# An antibody Fv against the RGS domain of human RGS12

The starting design is an antibody Fv that sits on a mostly helical surface of the RGS domain of human Regulator of G-protein signaling 12. All structures and outcomes here are a model's predictions, unverified by experiment.

Target: SFERLLQDPVGVRYFSDFLRKEFSEENILFWQACEYFNHVPAHDKKELSYRAREIFSKFLCSKATTPVNIDSQAQLADDVLRAPHPDMFKEQQLQIFNLMKFDSYTRFLKSPLYQECI

Starting design: VH: EVQLVQSGAEVKKPGASVKVSCKASGYTSDKVYVHWVRQAPGQGLEWIGGILPIFSYTKYRQKFQGRVTMTADTSTSTVYMELSSLRSEDTAVYYCARGPESDDDGIIQLYLEVWGQGTLVTVSS VL: DVQVTQSPSSLSASVGDRVTITCRSSQSLLDVEGDSLLSWYLHKPGKAPQLLIYEASTRASGVPDRFSGSGSGTDFTLTISSLQPEDFATYYCMQYFTALLTFGQGTKVEIK

Co-folded model of the target and the binder:
């Protein structure tokens, strides 16, 4: 399953290579950054603030260097950075997870890279 | 029966932007890619990019990255392509095209089954 | 990036002739189910392109059986068994093995 693929470091490496060849690697990078962020303790305000700004500036703001596609109802305003919390990106992460599962994963399963992975 | 109907011809000056629409009539799905392909005079077909409307997910050919924006309005079954900073070499007929409906396994096919009639964009001083 | 190259760039033929166009991919287009993800299109001036063949050899709905596709992996052929007056057009192959779609440069079929 896609969920198990994302838990397997070898599987993630092969899937990331597939995404890179399709110029959609931003999706897995974003997902992984959010996964790390979700596990930052809520009391660790310095780490939360640092990671939230990194994720926002790299993937989510209007001038992001590696933007991901988030629909308008899930967009975050930059003022959420004033009071970050560990689940602030969960809706966006889920949206990108579903995109990868629906689109890239289905093609990956038919790819030679997947055949090499199993 | 699905048909793709595009907006009319455009004449633009260099540096301007153009936005072309592509409306699906009849049965429609937001779970198939809609692609944009152009043909400049004397040239072959050139893929510009595509959009998967259900997720507003876009992919663009690198040479257009930064100048092209594709959007979708699923409530009207319409996708749009906007090309900015126009140059004379952007003069072309622009086509939208979509793939077939997903098969029973939910796999998205990327070949171009249905095509719009084309929109001539002329960029001249 | 996956590139596809057509040969010839143009050809002249008469009605009734057998016409063969080739398409070569820079990498294999074969998926694990044995399908080659290559399609062929017909394009006439002033008209929209028309899908002829997908999965290298499967004719699209409504396409006459004089059009056939063959090949696998990297080398593909479109054959028109008996050229008709409406077949004078430019033909394109396109790989869709990756989501970054790539067309061949086209083959113009002209009346002799």
């Amino acid at each position: 399953s896609f969920e198990r693929l994302l838990q397997d470091p070898v599987g993630v490496r092969y899937f990331s290579d597939f995404l890179r060849k399709e110029f959609s690697e931003e999706n897995i990078l974003f997902w992984q950054a959010c996964e790390y962020f979700n596990h930052v303790p809520a009391h660790d305000k310095k780490e939360l603030s640092y990671r939230a700004r990194e994720i926002f500036s790299k993937f989510l703001c209007s001038k992001a260097t590696t933007p991901v596609n988030i629909d308008s109802q899930a967009q975050l305003a930059d003022d959420v950075l004033r009071a970050p919390h560990p689940d602030m990106f969960k809706e966006q992460q889920l949206q990108i997870f579903n995109l990868m599962k629906f689109d890239s994963y289905t093609r990956f399963l038919k790819s030679p890279l997947y055949q090499e992975c199993i | 029966e699905v048909q793709l109907v595009q907006s009319g011809a455009e004449v633009k000056k260099p540096g301007a932007s153009v936005k072309v629409s592509c409306k699906a009539s009849g049965y429609t799905s937001d779970k198939v890619y809609v692609h944009w392909v152009r043909q400049a005079p004397g040239q072959g077909l050139e893929w510009i990019g595509g959009i998967l409307p259900i997720f507003s997910y876009t992919k663009y050919r690198q040479k257009f990255q930064g100048r092209v924006t594709m959007t979708a309005d699923t409530s009207t079954s319409t996708v749009y392509m906007e090309l900015s900073s126009l140059r004379s070499e952007d003069t072309a007929v622009y086509y939208c095209a979509r793939g077939p409906e997903s098969d029973d396994d939910g796999i998205i096919q990327l070949y171009l089954e249905v095509w719009g009639q084309g929109t001539l964009v002329t960029v001249s001083s | 990036d996956v590139q596809v190259t057509q040969s010839p760039s143009s050809l002249s033929a008469s009605v009734g002739d057998r016409v063969t166009i080739t398409c070569r991919s820079s990498q294999s287009l074969l998926d694990v189910e044995g399908d080659s993800l290559l399609s062929w299109y017909l394009h006439k001036p002033g008209k929209a392109p028309q899908l002829l063949i997908y999965e290298a050899s499967t004719r699209a709905s409504g396409v006459p059986d004089r059009f056939s596709g063959s090949g696998s992996g990297t080398d593909f052929t479109l054959t028109i068994s008996s050229l008709q007056p409406e077949d004078f057009a430019t033909y394109y192959c396109m790989q869709y093995f990756t989501a970054l779609l790539t067309f061949g440069q086209g083959t113009k079929v002209e009346i002799k």

Binder residues carry H: for the heavy chain or L: for the light chain, and target residues have no prefix. Numbering runs sequentially along each chain.

On the heavy side, H:Lys31, H:Leu52, H:Phe55 and H:Ile108 surround Phe102, H:Tyr57 lies against Asn69 and Leu99, and H:Tyr33 hydrogen-bonds to Asp103. In CDR-L1, L:Val32 makes a backbone hydrogen bond with Lys110, and L:Glu33 forms a salt bridge to it. CDR-L3 reaches Glu22, Phe23 and Pro112.

## CDR3 and CDR1 of both chains

Is the variant with H:Ile108Phe and L:Ala99Trp predicted to bind more tightly or more loosely than the start? Far more loosely. H:Ile108 rests on Phe102 and L:Ala99 grazes Glu22 and Arg107, but the variant cannot be placed reliably. The added rings may crowd the interface, though neither can be blamed alone.

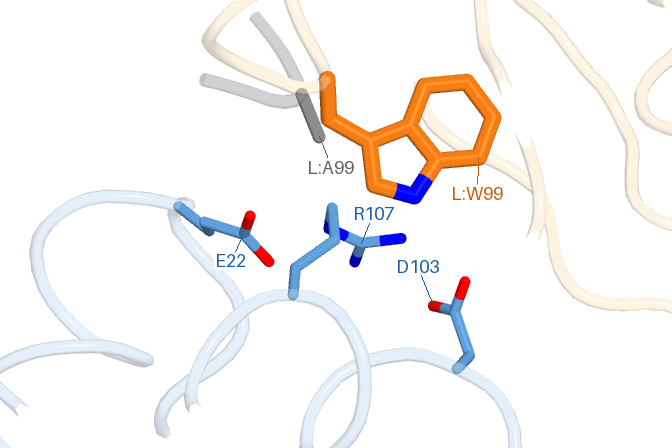
L:Ala99Trp beside Glu22, Asp103 and Arg107, with the old side chain gray, the new one orange and target residues blue. These views use one predicted model apiece and draw its polar contacts as dashes; the text counts only contacts that most of the models share.

Is L:Val32Thr likely to make the binder stickier? No, it is predicted to be less sticky. Valine touches Lys110 and Gln115, and threonine swaps one of its methyl groups for a hydroxyl. Without a dependable structure of the variant, the cause stays open.

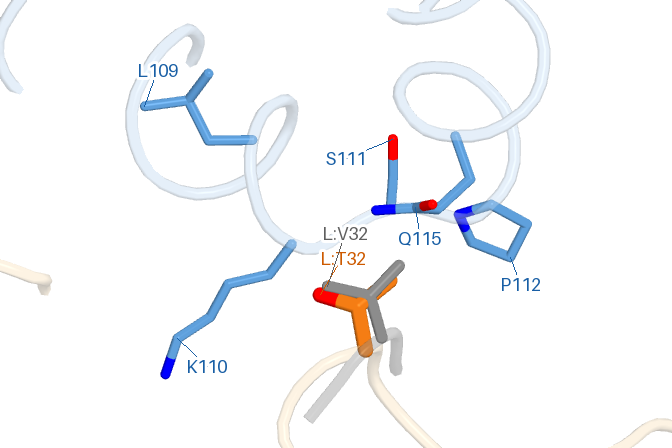
L:Val32Thr with Lys110, Ser111 and Gln115.

Which is expected to bind more strongly, H:Leu110Met or the start? They look equivalent. Leucine only brushes Arg107, and flexible methionine finds no lasting partner. Hydrogen bonds to Asn27 and Ser24 appear elsewhere, while L:Val32 loses its bond to Lys110.

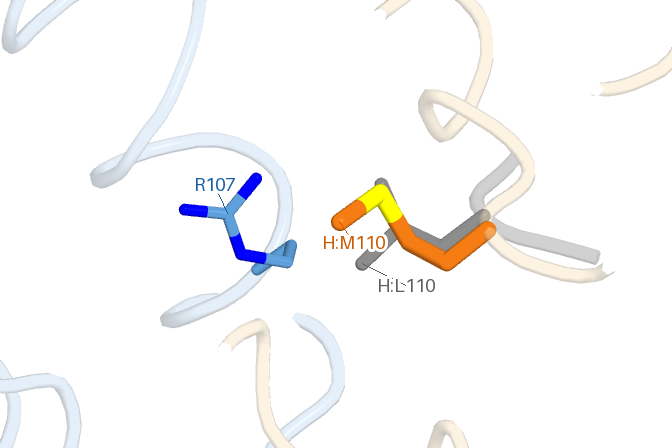
H:Leu110Met beside Arg107.

Could L:Thr98Lys boost binding? No, predicted binding falls sharply. Threonine skims Glu22, so a positive charge might seem welcome, yet the model finds no trustworthy placement for the variant. A nearby opposite charge does not guarantee a salt bridge.

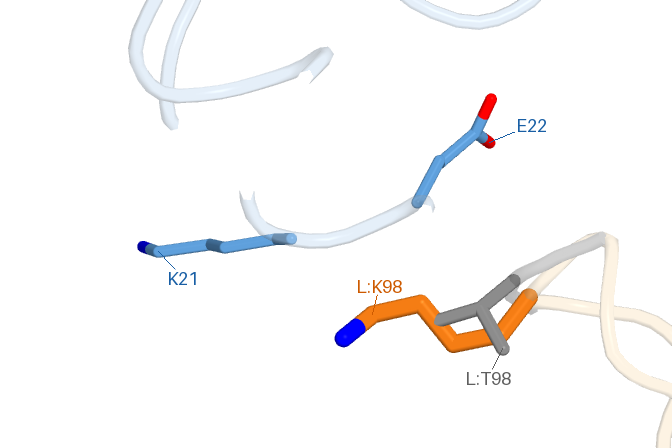
L:Thr98Lys near Lys21 and Glu22.

Does H:Lys31Asp leave predicted binding unchanged? Yes, roughly. Both side chains touch Phe102, suggesting that charge matters little here. CDR-H3 gains contacts with Thr106 and Asp103 as the light chain loses those with Gln115 and Pro112.

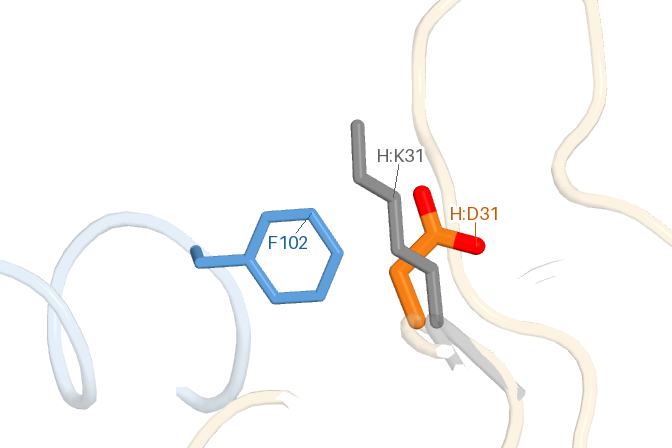
H:Lys31Asp beside Phe102.

Would you agree that L:Thr98Asn with L:Ala99Pro makes a better binder? Yes, it is predicted to bind better, and both mutations carry forward. The old residues hardly reach the target. Now asparagine hydrogen-bonds to the Lys21 backbone, and proline rests against Glu22, perhaps also steadying the loop. The credit belongs to the pair.

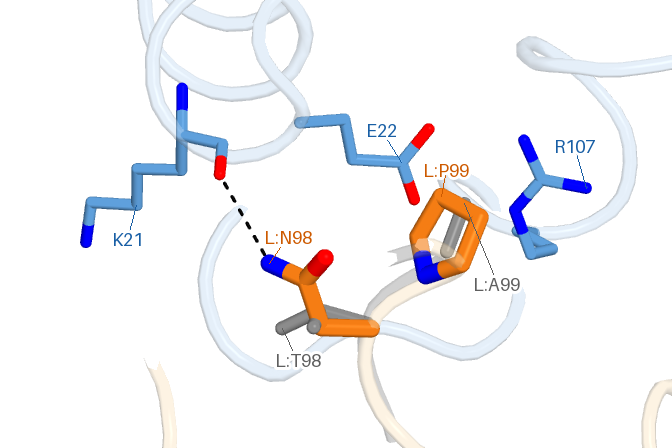
L:Thr98Asn and L:Ala99Pro with Lys21, Glu22 and Arg107.

## Around Lys110, Asn69 and Phe23

With H:Tyr57Asn and L:Glu33Gln, is binding tighter or looser than in the best design so far? Looser, the model predicts. Asparagine hydrogen-bonds to Asn69 and still touches Leu99, while glutamine replaces the Lys110 salt bridge with a hydrogen bond. H:Lys31 and H:Leu52 also leave Phe102. Losing the ring, the charge or both could be responsible.

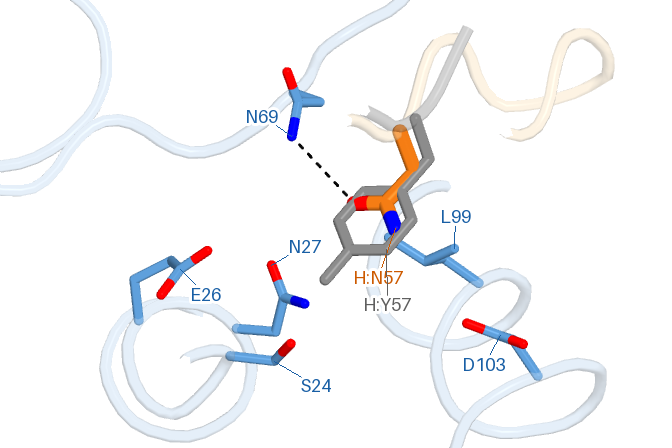
H:Tyr57Asn with Asn27, Asn69 and Leu99.

Should L:Asp31Tyr make the binder stickier? No, predicted binding stays about level. Aspartate grazes Lys110, whereas the broad ring meets Arg107, Lys110 and Ser111. However, L:Glu33 loses its salt bridge, which may offset the gain.

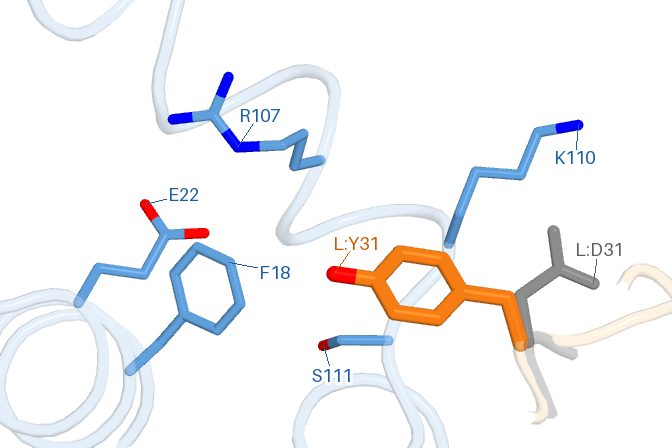
L:Asp31Tyr with Arg107, Lys110 and Ser111.

Which binds more strongly in the model, H:Ile107Thr or the best design so far? The variant appears stronger and is kept. Threonine preserves isoleucine's contact with Lys110 and adds a hydrogen bond, while H:Asp105 gains a salt bridge to the same lysine. More polar surroundings plausibly suit this charged residue.

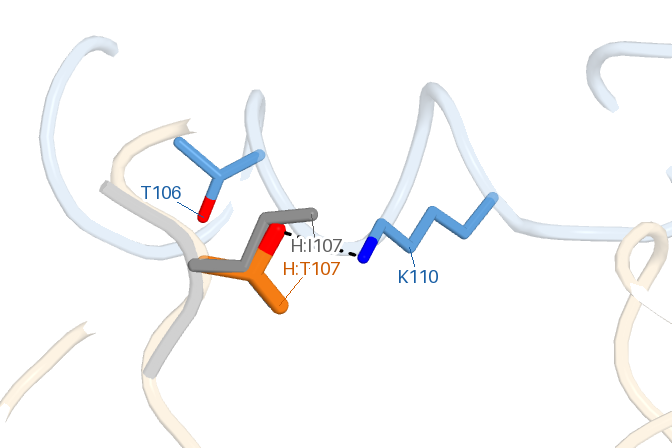
H:Ile107Thr beside Thr106 and Lys110.

Could L:Asp31Asn with L:Glu33Trp strengthen binding? No, the pair is expected to reduce it. Both new side chains touch Lys110, but the L:Glu33 salt bridge is gone. Removing two negative charges near the lysine may outweigh new hydrogen bonds from the H:Ile108 backbone to Thr106 and Arg107.

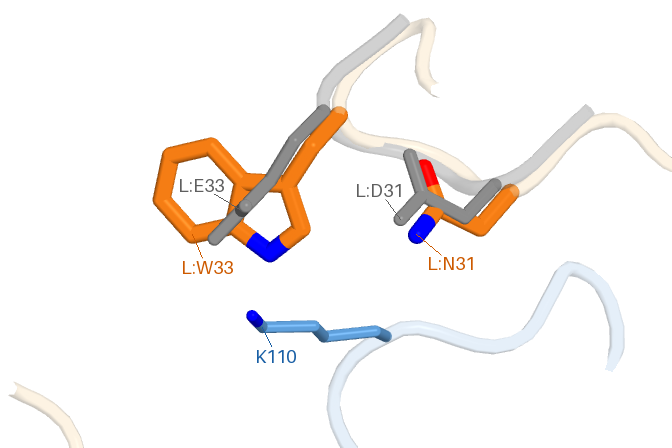
L:Asp31Asn and L:Glu33Trp around Lys110.

Does L:Leu100Phe leave binding as it is? No, computed binding goes down. The ring touches Phe23 as leucine does, and L:Val32 loses contact with Gln115. These small differences do not clearly explain the drop.

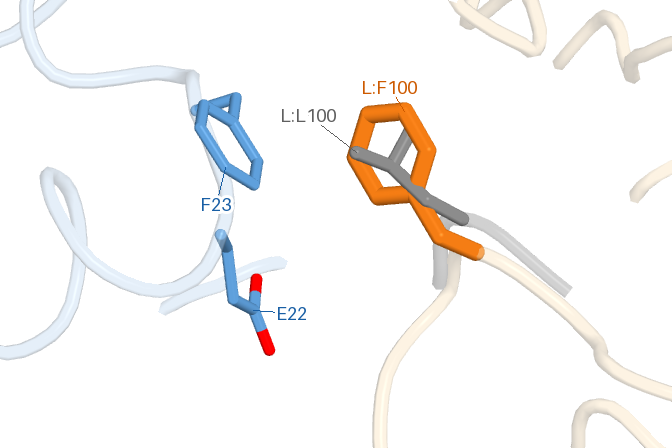
L:Leu100Phe with Glu22 and Phe23.

Is it fair to call L:Val32Met an improvement? No, it is predicted to bind worse. Methionine keeps the backbone bond and contact with Lys110 but gives up valine's contacts with Ser111 and Gln115. The longer side chain seems to fit this spot poorly.

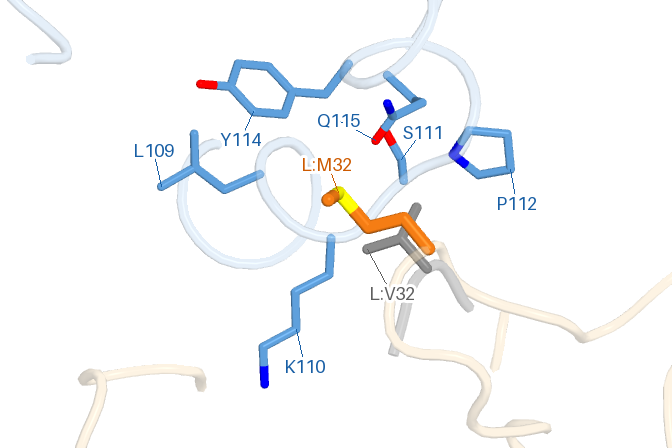
L:Val32Met with Lys110, Ser111 and Gln115.

Does L:Val32Asn tighten or loosen the modelled grip? It tightens it, and the mutation carries forward. Asparagine retains valine's contacts and adds hydrogen bonds to the backbone of Leu109, Lys110 and Ser111. A target helix ends here, and a short amide is probably well suited to the backbone groups left exposed.

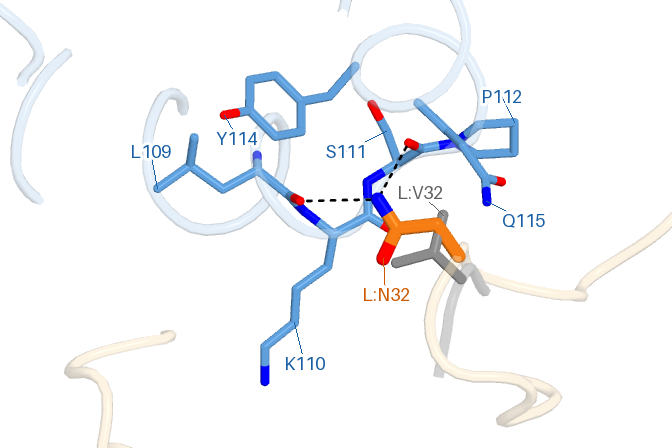
L:Val32Asn with Leu109, Lys110, Ser111 and Gln115.

## Beside Glu22 and Arg107

Are L:Phe97Ile and L:Pro99Arg together likely to add stickiness? No, little change is predicted. Isoleucine gives up the ring's contact with Pro112 and only skims Glu22. Arginine touches Glu22 as proline does, without a salt bridge. Hydrogen bonds to Asn27 and Arg107 appear, perhaps balancing those lost to the backbone of Lys21 and Glu22.

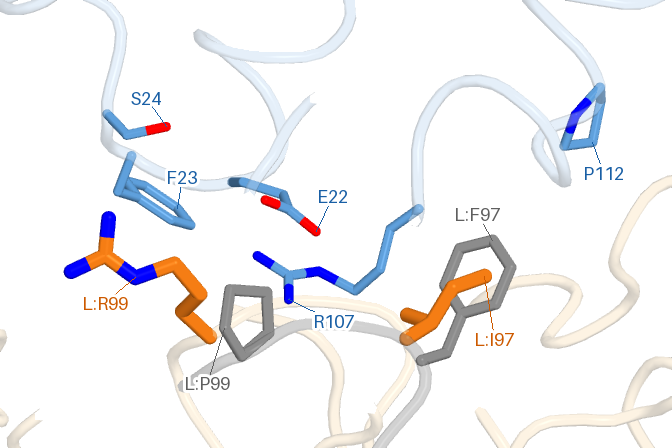
L:Phe97Ile and L:Pro99Arg with Glu22, Arg107 and Pro112.

How does H:Ile108Leu with H:Leu110Gln rank against the best design so far? About equal in predicted strength. The new leucine maintains isoleucine's hydrophobic contact with Phe102, while glutamine makes only a glancing contact with Arg107, where H:Leu110 sits more closely.

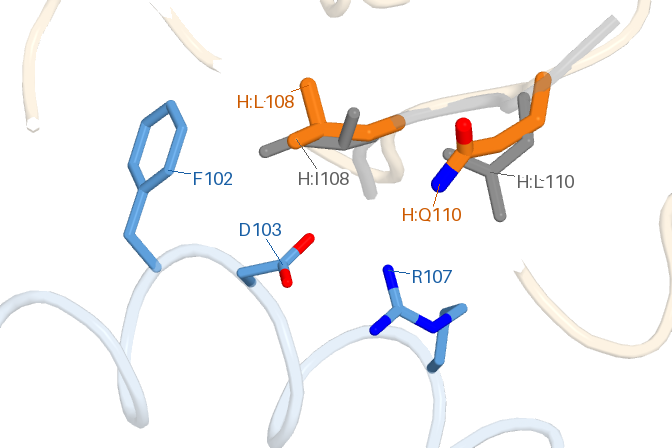
H:Ile108Leu and H:Leu110Gln with Phe102, Asp103 and Arg107.

## The heavy chain along the Phe102 helix

Could H:Lys31Leu with H:Phe55Trp raise affinity? No, it is expected to stay level. Tryptophan keeps the contacts with Asn98, Leu99 and Phe102, reaches Gln95 and forms a backbone bond with Asp71. But H:Leu31 scarcely meets Phe102, and H:Leu52 and H:Ile108 leave it, so gains and losses may cancel.

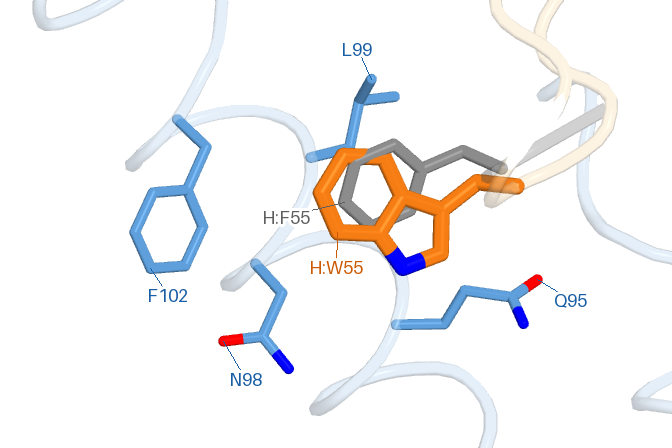
H:Phe55Trp with Gln95, Asn98, Leu99 and Phe102.

Is binding unchanged by H:Tyr57Thr with L:Glu33Tyr? No, predicted binding drops steeply. Threonine still touches Asn69 and Leu99 and adds a hydrogen bond to Asn69. L:Tyr33 lies against Lys110 but cannot form a salt bridge, and H:Lys31 and H:Leu52 lose Phe102. As in the earlier variant at these two positions, the effects cannot be separated.

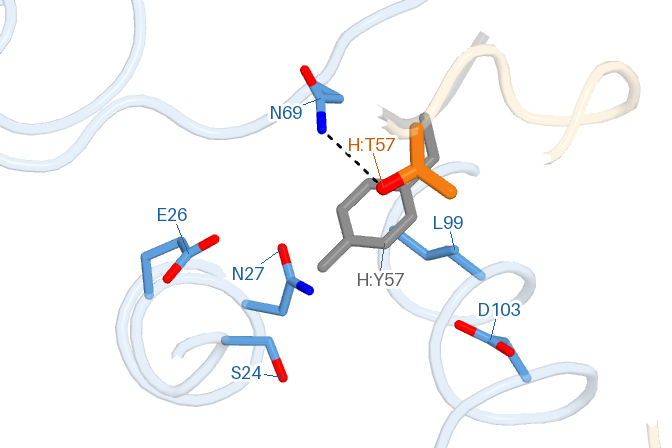
H:Tyr57Thr with Asn27, Asn69 and Leu99.

Would you agree that H:Leu110Thr makes a better binder? The prediction disagrees: it binds worse. Threonine loses leucine's contact with Arg107, though methionine also lacks it, at no evident cost in an earlier design. The accompanying losses, H:Leu52 on Phe102 and the H:Lys59 bond to Phe23, may therefore contribute.

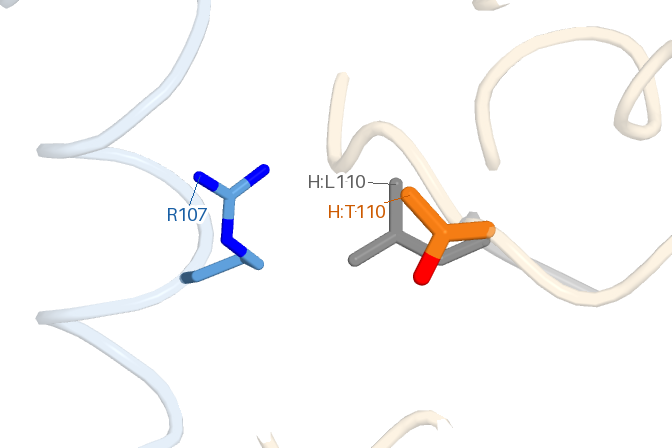
H:Leu110Thr beside Arg107.

Does H:Leu52Trp bind more tightly or more loosely than the best design so far? Far more loosely, by prediction. Tryptophan adds Leu99 to leucine's contacts with Phe102 and Asp103, but H:Lys31 and H:Phe55 lose Phe102, and H:Lys59 loses its bond to Phe23. The bulky ring probably displaces its neighbours.

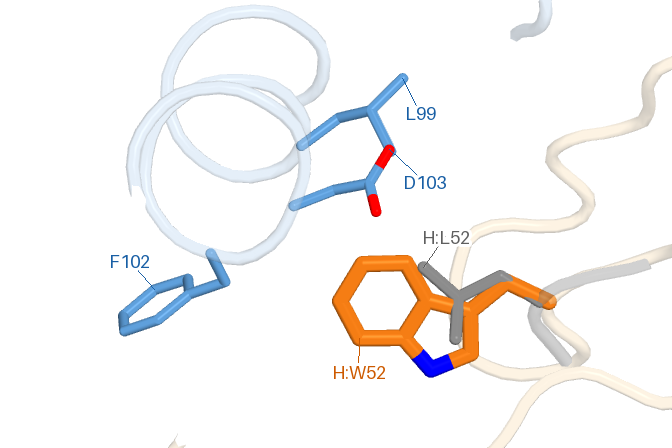
H:Leu52Trp with Leu99, Phe102 and Asp103.

## The whole interface

The best design overall carries H:Ile107Thr, L:Val32Asn, L:Thr98Asn and L:Ala99Pro. It is predicted to bind far better than the start, with a confidently modelled interface.

Final design: VH: EVQLVQSGAEVKKPGASVKVSCKASGYTSDKVYVHWVRQAPGQGLEWIGGILPIFSYTKYRQKFQGRVTMTADTSTSTVYMELSSLRSEDTAVYYCARGPESDDDGTIQLYLEVWGQGTLVTVSS VL: DVQVTQSPSSLSASVGDRVTITCRSSQSLLDNEGDSLLSWYLHKPGKAPQLLIYEASTRASGVPDRFSGSGSGTDFTLTISSLQPEDFATYYCMQYFNPLLTFGQGTKVEIK

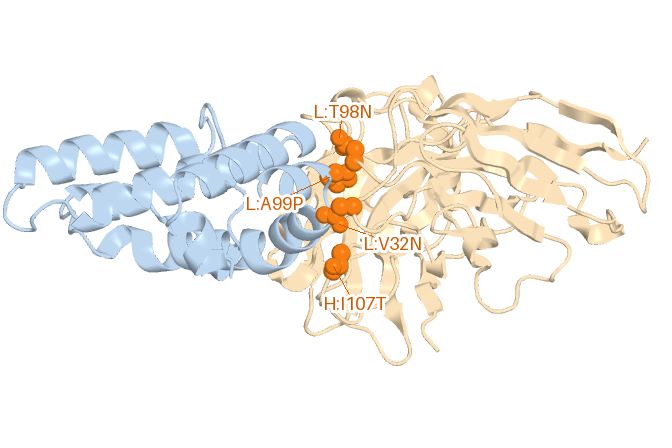
The final complex, with the target pale blue, the binder pale orange and the side chains that differ from the start as orange spheres.

Around Lys110, the predictions favor polar and acidic partners. L:Asn32 bonds to the target backbone, H:Thr107 supplies a hydrogen bond, and H:Asp103, H:Asp105 and L:Glu33 form salt bridges. Along Lys21 to Phe23, they favor the L:Asn98 and L:Pro99 pair beside L:Leu100, with H:Lys59 also bonding to the backbone.

Around Leu99 and Phe102, they favor keeping the hydrophobic cluster of H:Leu52, H:Phe55, H:Tyr57 and H:Ile108, with H:Tyr33 bonded to Asp103 and H:Leu110 against Arg107.

They disfavor tryptophan in place of H:Leu52, phenylalanine for L:Leu100, lysine at L:98, threonine at H:110, and threonine or methionine at L:32. Paired aromatics at H:108 and L:99 fare poorly too, as do replacements of H:Tyr57 and L:Glu33, though neither of those is tested alone. Overall, the predicted gains come from compact side chains that add hydrogen bonds while preserving the packing around them.